A lone tyrosine stands among the methionines, histidines and charged side chains of one helical face of a hemerythrin-like domain-containing protein from Nitrosomonadales. That face was the target for a 67-residue minibinder. All structures and binding changes described here are computational predictions, not experimental observations.

The target sequence was MRLQWSDSLSIGNAQMDSDHRNLLGIMSTVEHALRSGNGQILSQTFQRLVDGVGIHFANEERLAKTIDLPFDNHRKMNLYLQQELEHMRIELDAKNGVWSDGAIEHFSHCLKNWMAAHIGRDERLLKPALTAQPYDLKP

The starting binder was SKEKELKKLKKFLKEYEKHVKEGGDPDEFLIKQFEEYRKNGIDSFLKGSYLMNVEYAKERIKELEKQ

Predicted starting complex, target first:
Amino acid sequence: MRLQWSDSLSIGNAQMDSDHRNLLGIMSTVEHALRSGNGQILSQTFQRLVDGVGIHFANEERLAKTIDLPFDNHRKMNLYLQQELEHMRIELDAKNGVWSDGAIEHFSHCLKNWMAAHIGRDERLLKPALTAQPYDLKP
Amino acid sequence: SKEKELKKLKKFLKEYEKHVKEGGDPDEFLIKQFEEYRKNGIDSFLKGSYLMNVEYAKERIKELEKQ
Repeated sequence: MRLQWSDSLSIGNAQMDSDHRNLLGIMSTVEHALRSGNGQILSQTFQRLVDGVGIHFANEERLAKTIDLPFDNHRKMNLYLQQELEHMRIELDAKNGVWSDGAIEHFSHCLKNWMAAHIGRDERLLKPALTAQPYDLKP
Repeated sequence: SKEKELKKLKKFLKEYEKHVKEGGDPDEFLIKQFEEYRKNGIDSFLKGSYLMNVEYAKERIKELEKQ
């Protein structure tokens, strides 16, 4: 998974694409802080990631409700993804910038796979629904 | 251990592929895996990550087999 936005990631919704672009940017700064060994910057940027994910998942919920898209399984997966992210945050905070090169590679890999899994799930669920039901014509 | 993780990843992939081949919803399978994983006392996100992404599990297997 690359932590860089590309137009191929677009699902045709301005808010979702903006959220995904923002999250990729924050996650890139988290990975950079992780590799530099700066525990305080890592804690700050990771909290921004957690907060941004919460906002994005709330935006997903609102979109799904607006277009009457079944969302129960996606919501459950979002909850588990948030819990995994929070577990990661707590573990890294406890290490306070003291981690091995092996741990750096593992956490970096987990972050990338977390984001790839989520974007892929959004694309599978949301992109077809938005193509089939244009919502931007009239309120 | 490396061998234990490898066996677990391969079992996960085999069961996932069977579920999808039988017409099951991939997200439903993953949700059940998360619930079972949490019930058994998840040791950290390090072991839970492969349950979020089938491609991660495939990559992790390749990585472990290189060692």

Each variant was made from, and compared with, the incumbent, the best design up to that point. Residues numbered 67 or lower below belong to the binder, and all higher numbers to the target.

The first substitution, M52Y, replaced a methionine in the binder's third helix that lay against the target's Leu81 and Glu84. With it in place, the target was predicted to be engaged better, and the variant became the incumbent. Tyr52 rested on Met77 and Leu81, while Tyr16, Asp27 and Leu30 gained contacts elsewhere. The broad ring probably covered this nonpolar patch more effectively.

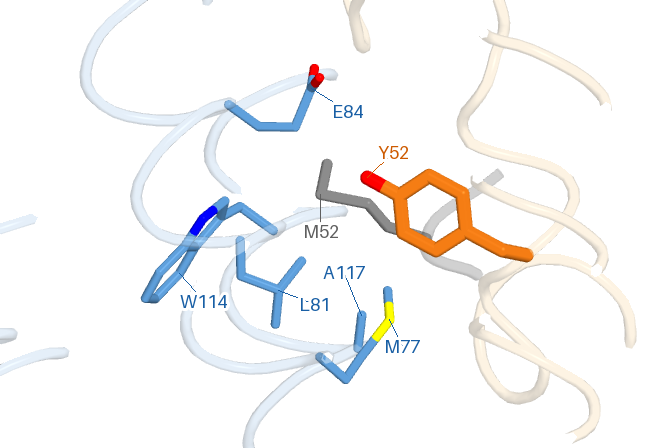
M52Y is shown near Met77, Leu81 and Glu84, with the old side chain gray, the new one orange and target residues blue. Dashes in these pictures mark polar contacts in a single prediction; a bond that most other predictions lack is treated as absent in the text.

R38N, F45I and L46D came together. Arg38, in the second helix, had bonded to Gln83 and Glu84; in the third, Phe45 had touched Glu84, and Leu46 had met His106, Phe107 and Cys110. Set against the incumbent, this was a far weaker predicted binder. It could not be placed reliably on the target, and no single substitution could be blamed.

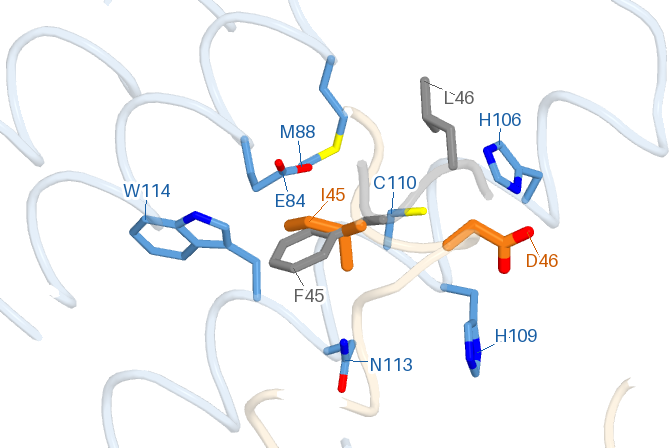
F45I and L46D are shown with the target's Glu84, Met88, His106 and Cys110.

The next variant combined F34H, F45L and L46E, altering the same third-helix pair along with Phe34, which lay across Met77, Tyr80 and Glu84 from the second helix. The predicted outcome was a large loss of affinity. No dependable complex emerged, perhaps because three hydrophobic contacts were disturbed at once.

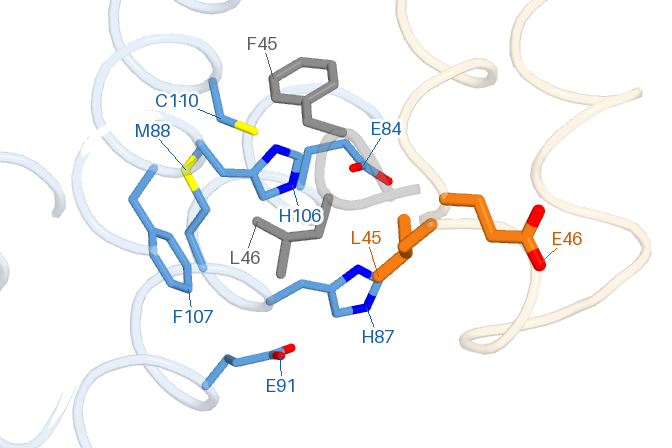
F45L and L46E are laid onto the earlier design's pose beside the target's Glu84, Met88, His106 and Phe107.

S49M lengthened a third-helix serine that had no consistent target contact. Computed affinity decreased relative to the incumbent. Met49 only grazed Leu81, while Asp25, Leu30 and Asn53 lost contacts, suggesting that in this setting the extra bulk nudged the binder out of register.

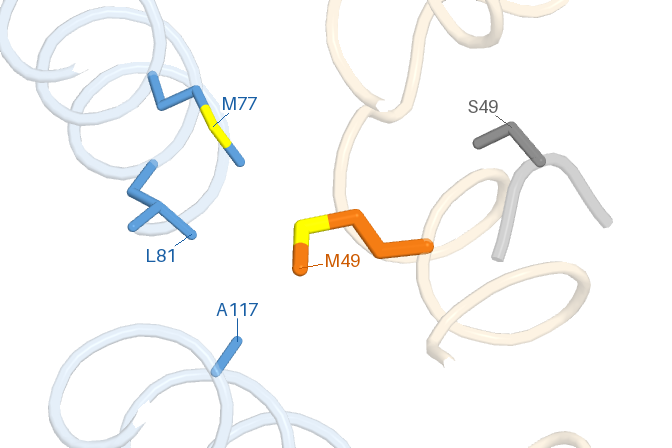
S49M is shown near the target's Met77, Leu81 and Ala117, with the old binder laid onto the new pose.

I31T, F34V and S44K changed Ile31, which rested on Asn73, Lys76 and Met77, its helical neighbor Phe34, and a loop serine that brushed Glu84 and His87. The binder was expected to bind much less tightly. Its placement became uncertain, plausibly because two side chains covering Met77 had been shortened together.

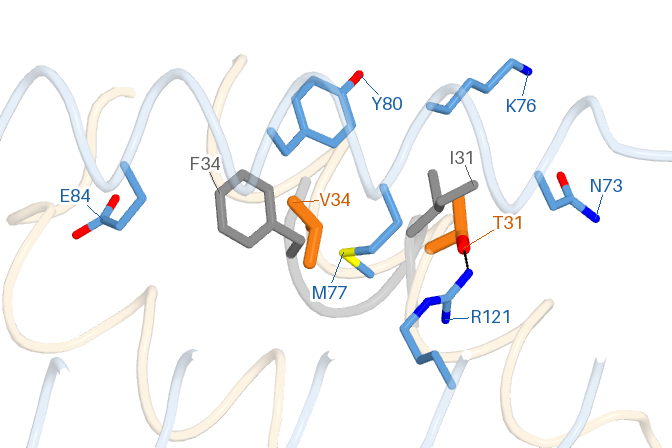
I31T and F34V are shown with the target's Asn73, Lys76, Met77 and Tyr80.

E35W replaced a second-helix glutamate that formed a salt bridge with Lys76 and a hydrogen bond with Tyr80. By prediction, this variant bound far less tightly than the incumbent. No convincing arrangement was found. Tryptophan is bulky and cannot replace a carboxylate's charge, so the loss of those polar bonds was a likely cause.

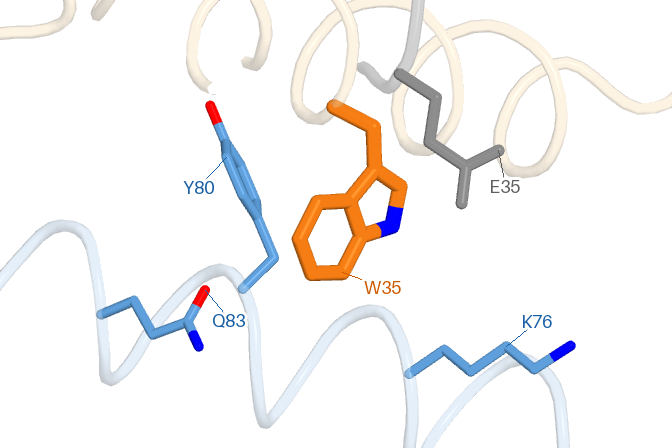
E35W is shown with the target's Lys76, Tyr80 and Gln83.

F34I, D43R and S49M changed the ring lying on Met77, Tyr80 and Glu84, a loop aspartate that skimmed Glu84 and His87, and the unengaged Ser49. With these in place, the modelled engagement was far better, and the variant became the incumbent. Ile34 kept Met77 and Tyr80, Met49 reached Asn113, and Arg38 gained a hydrogen bond to the Tyr80 backbone, although Arg43 had no steady partner. Removing a negative charge near Glu84 may have helped, but the credit could not be divided. S49M had been unfavorable alone, so either its effect depended on context or its companions outweighed it.

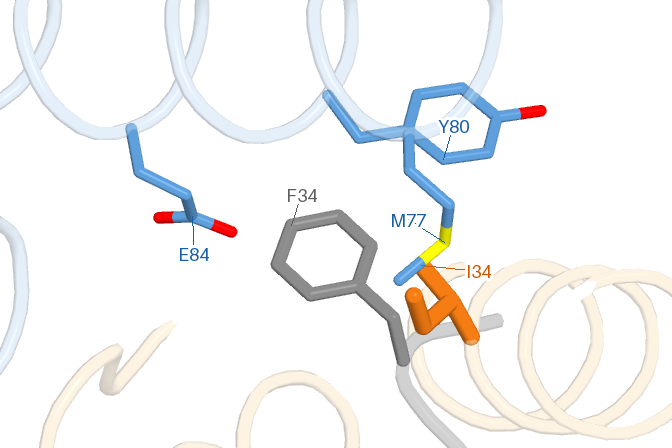
F34I is shown with the target's Met77, Tyr80 and Glu84.

L46D, now alone, replaced a leucine that by this stage lay against His106 and His109. The variant was a stronger predicted binder and took over as the incumbent. Asp46 contacted His106 and Cys110, Arg43 gained a hydrogen bond to His87, and Tyr56 settled on Asn113. A small carboxylate may suit this histidine-lined edge. The result also suggested that the earlier triple containing L46D had suffered from its other substitutions, although the background differed.

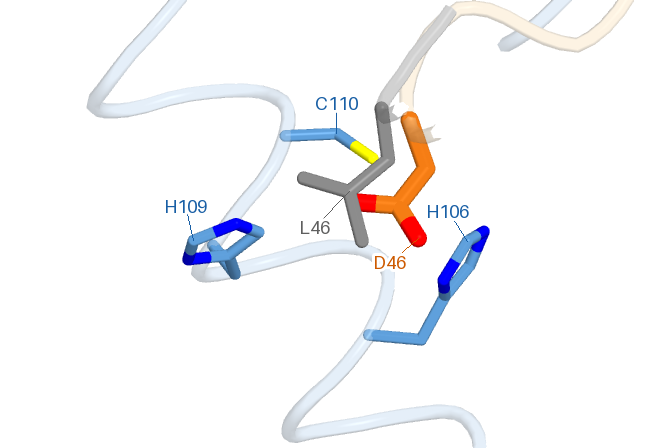
L46D is shown with the target's His106, His109 and Cys110.

R43H, F45M and L51E followed. Arg43 now bonded to Glu84 and His87, Phe45 nestled among Glu84, Met88, Cys110 and Trp114, and Leu51, in the third helix, just reached Met77. The prediction was a large loss of affinity. His43 kept a hydrogen bond to Glu84 but no salt bridge, Met45 missed Trp114, Glu51 had no steady contact, and Tyr52 lost its hold on Tyr80 and its hydrogen bond to Glu84. New contacts elsewhere apparently did not compensate, and any of the three substitutions could have contributed.

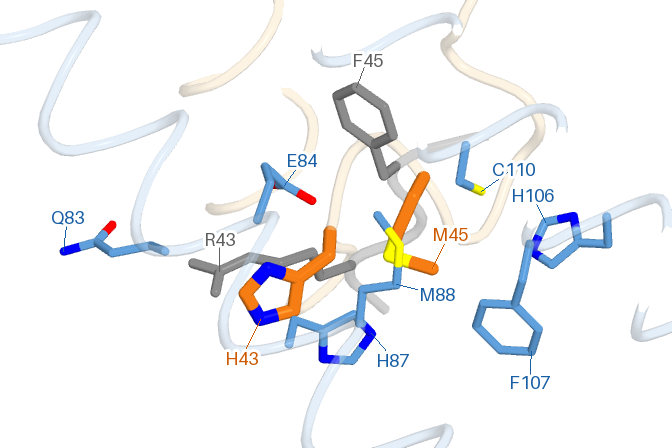
F45M and R43H are shown with the target's Glu84, His87, Met88 and Cys110.

F45A removed just the ring from that cluster around Met88 and Trp114. Predicted affinity fell sharply from the incumbent's. Ala45 scarcely reached Glu84 and Cys110, and both Arg38 and Arg43 lost hydrogen bonds. The ring probably both filled a hydrophobic hollow and steadied the polar contacts nearby.

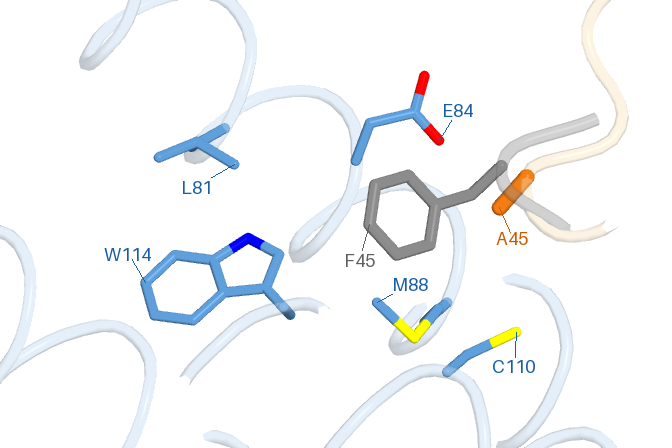
F45A is shown with the target's Glu84, Met88, Cys110 and Trp114.

R38N shortened the arginine that lay along Tyr80, hydrogen-bonded to its backbone and to Gln83, and paired with Glu84. The binder was expected to bind far less tightly. Asn38 made only glancing contact with Tyr80, and the hydrogen bonds from Arg43 to His87 and Tyr52 to Glu84 disappeared. Asparagine presumably lacked both the reach and the charge needed here.

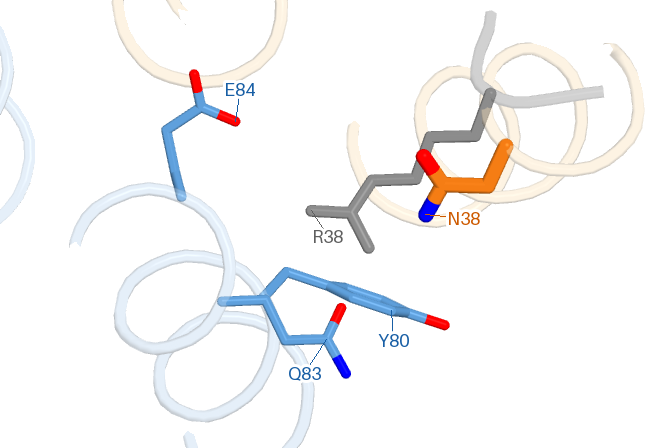
R38N is shown with the target's Tyr80, Gln83 and Glu84.

D27S, E35I and F45Q altered Asp27, a second-helix residue touching Asn73 and Met77 and paired with Arg121, along with Glu35 at Lys76 and Tyr80, and Phe45 in its hollow. This variant was computed to bind much more weakly than the incumbent. It had no trustworthy placement, consistent with giving up salt bridges and a hydrophobic anchor together.

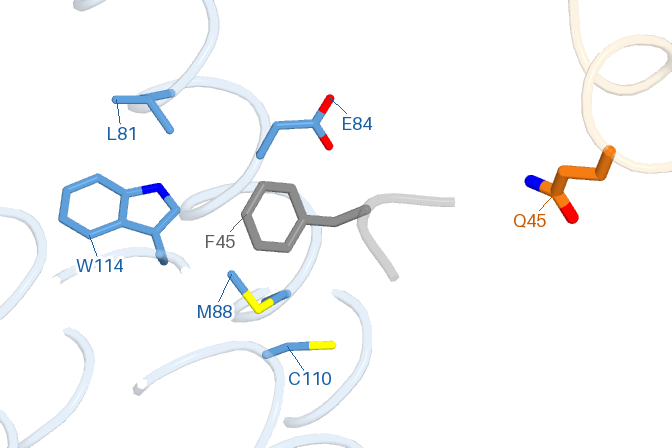
F45Q is laid onto the earlier design's pose near the target's Glu84, Met88, Cys110 and Trp114.

L30A, R43K and Y52R changed a second-helix leucine on Met77, the loop arginine at Glu84 and His87, and the tyrosine against Tyr80, Leu81 and Glu84. With these in place, predicted engagement was worse. The binder sat differently: Ala30 lost steady contact, Lys43 made a backbone hydrogen bond with Glu91, and Arg52 paired with Glu84 while touching Asn113 and Ala117. The new salt bridge seemingly did not repay what the rearrangement cost.

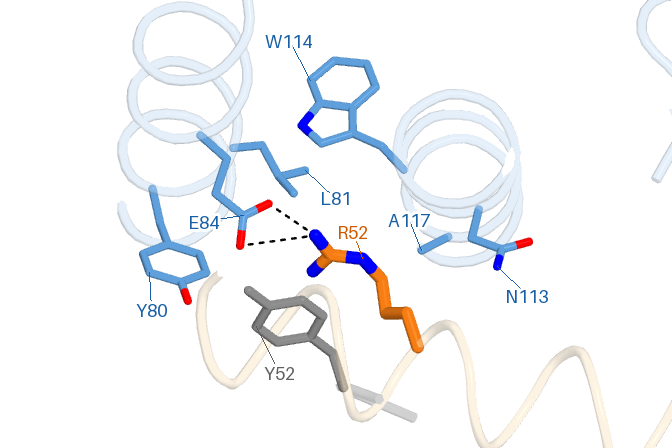
Y52R is shown near the target's Tyr80, Glu84, Asn113 and Ala117, with the old binder laid onto the new pose.

F45L put an aliphatic side chain where the ring met Glu84, Met88, Cys110 and Trp114. Set against the incumbent, it was a weaker predicted binder. Leu45 retained only Glu84. The penalty was milder than with alanine, suggesting that hydrophobic bulk helped but that leucine could not span the hollow.

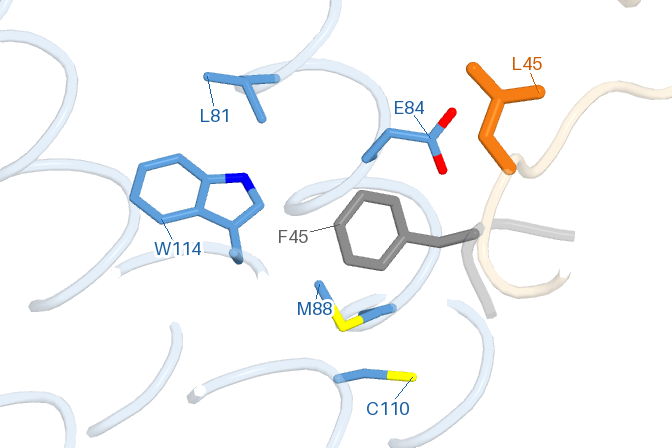
F45L is shown with the target's Glu84, Met88, Cys110 and Trp114.

F45M, D46L and M49S changed that ring again and reverted Asp46, which touched His106 and Cys110, and Met49, which touched Cys110 and Asn113. The predicted outcome was a steep loss of affinity. Met45 kept only Glu84, Leu46 kept only His106, and Ser49 hardly reached Cys110, while Arg38 and Arg43 lost polar bonds. The third helix appeared to have loosened its grip around Cys110.

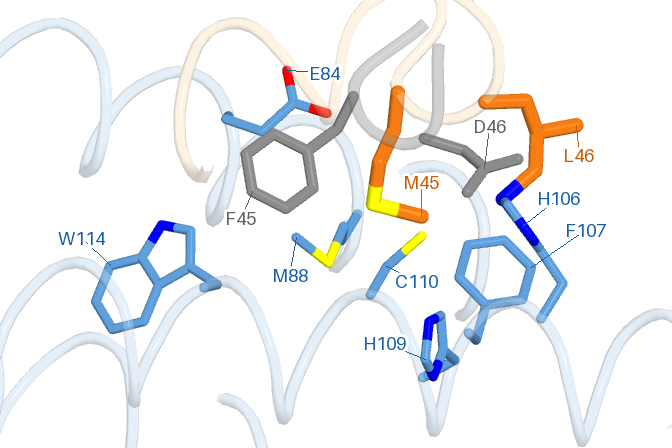
F45M and D46L are shown with the target's Glu84, Met88, His106 and Cys110.

L51R replaced the leucine that only brushed Met77. Computed affinity decreased greatly relative to the incumbent. Arg51 brushed Met77 too, so its own contacts did not explain the result. Arg43 lost its bond to His87 and Tyr56 left Asn113, hinting at an indirect effect, perhaps through the binder's internal packing.

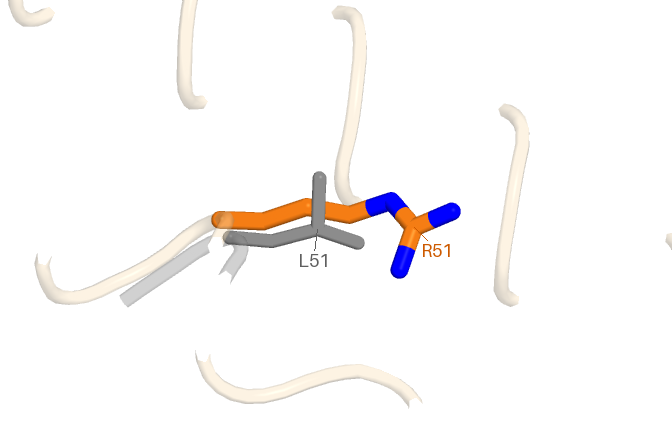
L51R is shown with no target residue close enough to be drawn.

D27E, L30V and E35I altered the second helix where Asp27 paired with Arg121, Leu30 rested on Met77, and Glu35 held Lys76 and Tyr80. The binder was expected to bind much less tightly. No reliable complex resulted, as with every other replacement of Glu35, though the two more conservative substitutions may also have mattered.

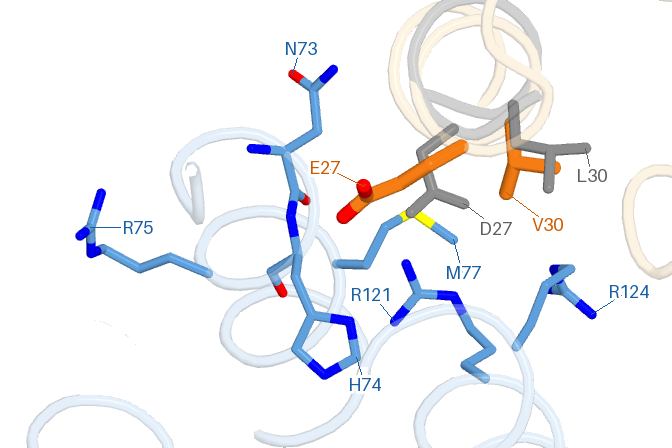
D27E and L30V are laid onto the earlier design's pose near the target's Asn73, Met77 and Arg121.

The best design overall was therefore the incumbent established by L46D alone, carrying F34I, D43R, L46D, S49M and M52Y. It was predicted to bind far better than the starting binder, with a confidently modelled interface.

Its sequence was SKEKELKKLKKFLKEYEKHVKEGGDPDEFLIKQIEEYRKNGIRSFDKGMYLYNVEYAKERIKELEKQ

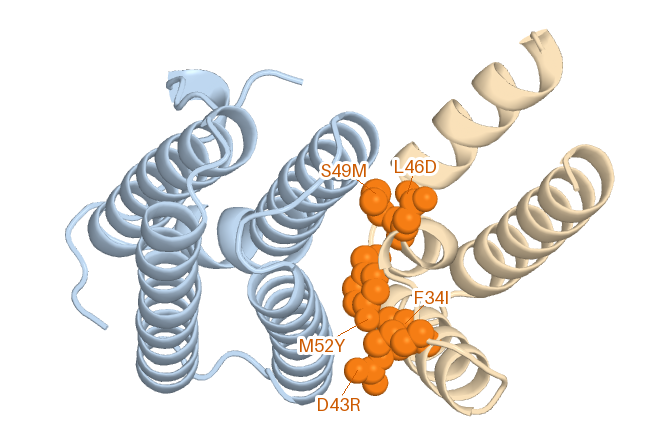
The whole final complex is shown with the target pale blue, the binder pale orange and the side chains that differ from the start as orange spheres.

The predictions favored a binder that covered this target's nonpolar patches and tied down the polar residues around them. Phenylalanine at position 45 filled the hollow by Met88, Cys110 and Trp114, and tyrosine at 52 lay on Tyr80 and Leu81 while bonding to Glu84. Hydrophobic side chains at 30, 31 and 34 covered Met77. Long, positive arginines at 38 and 43 converged on Glu84, while the acidic Glu35 and Asp27 answered Lys76 and Arg121. Aspartate was preferred to leucine at 46, and methionine at 49 was favored only in combination.

The evidence was firmest at positions 35, 38, 45, 46, 51 and 52, where single substitutions isolated an effect. The predictions argued against shrinking or dropping the ring at 45, shortening Arg38, replacing the carboxylate at 35, or putting a charge at 51, even though Leu51 scarcely met the target.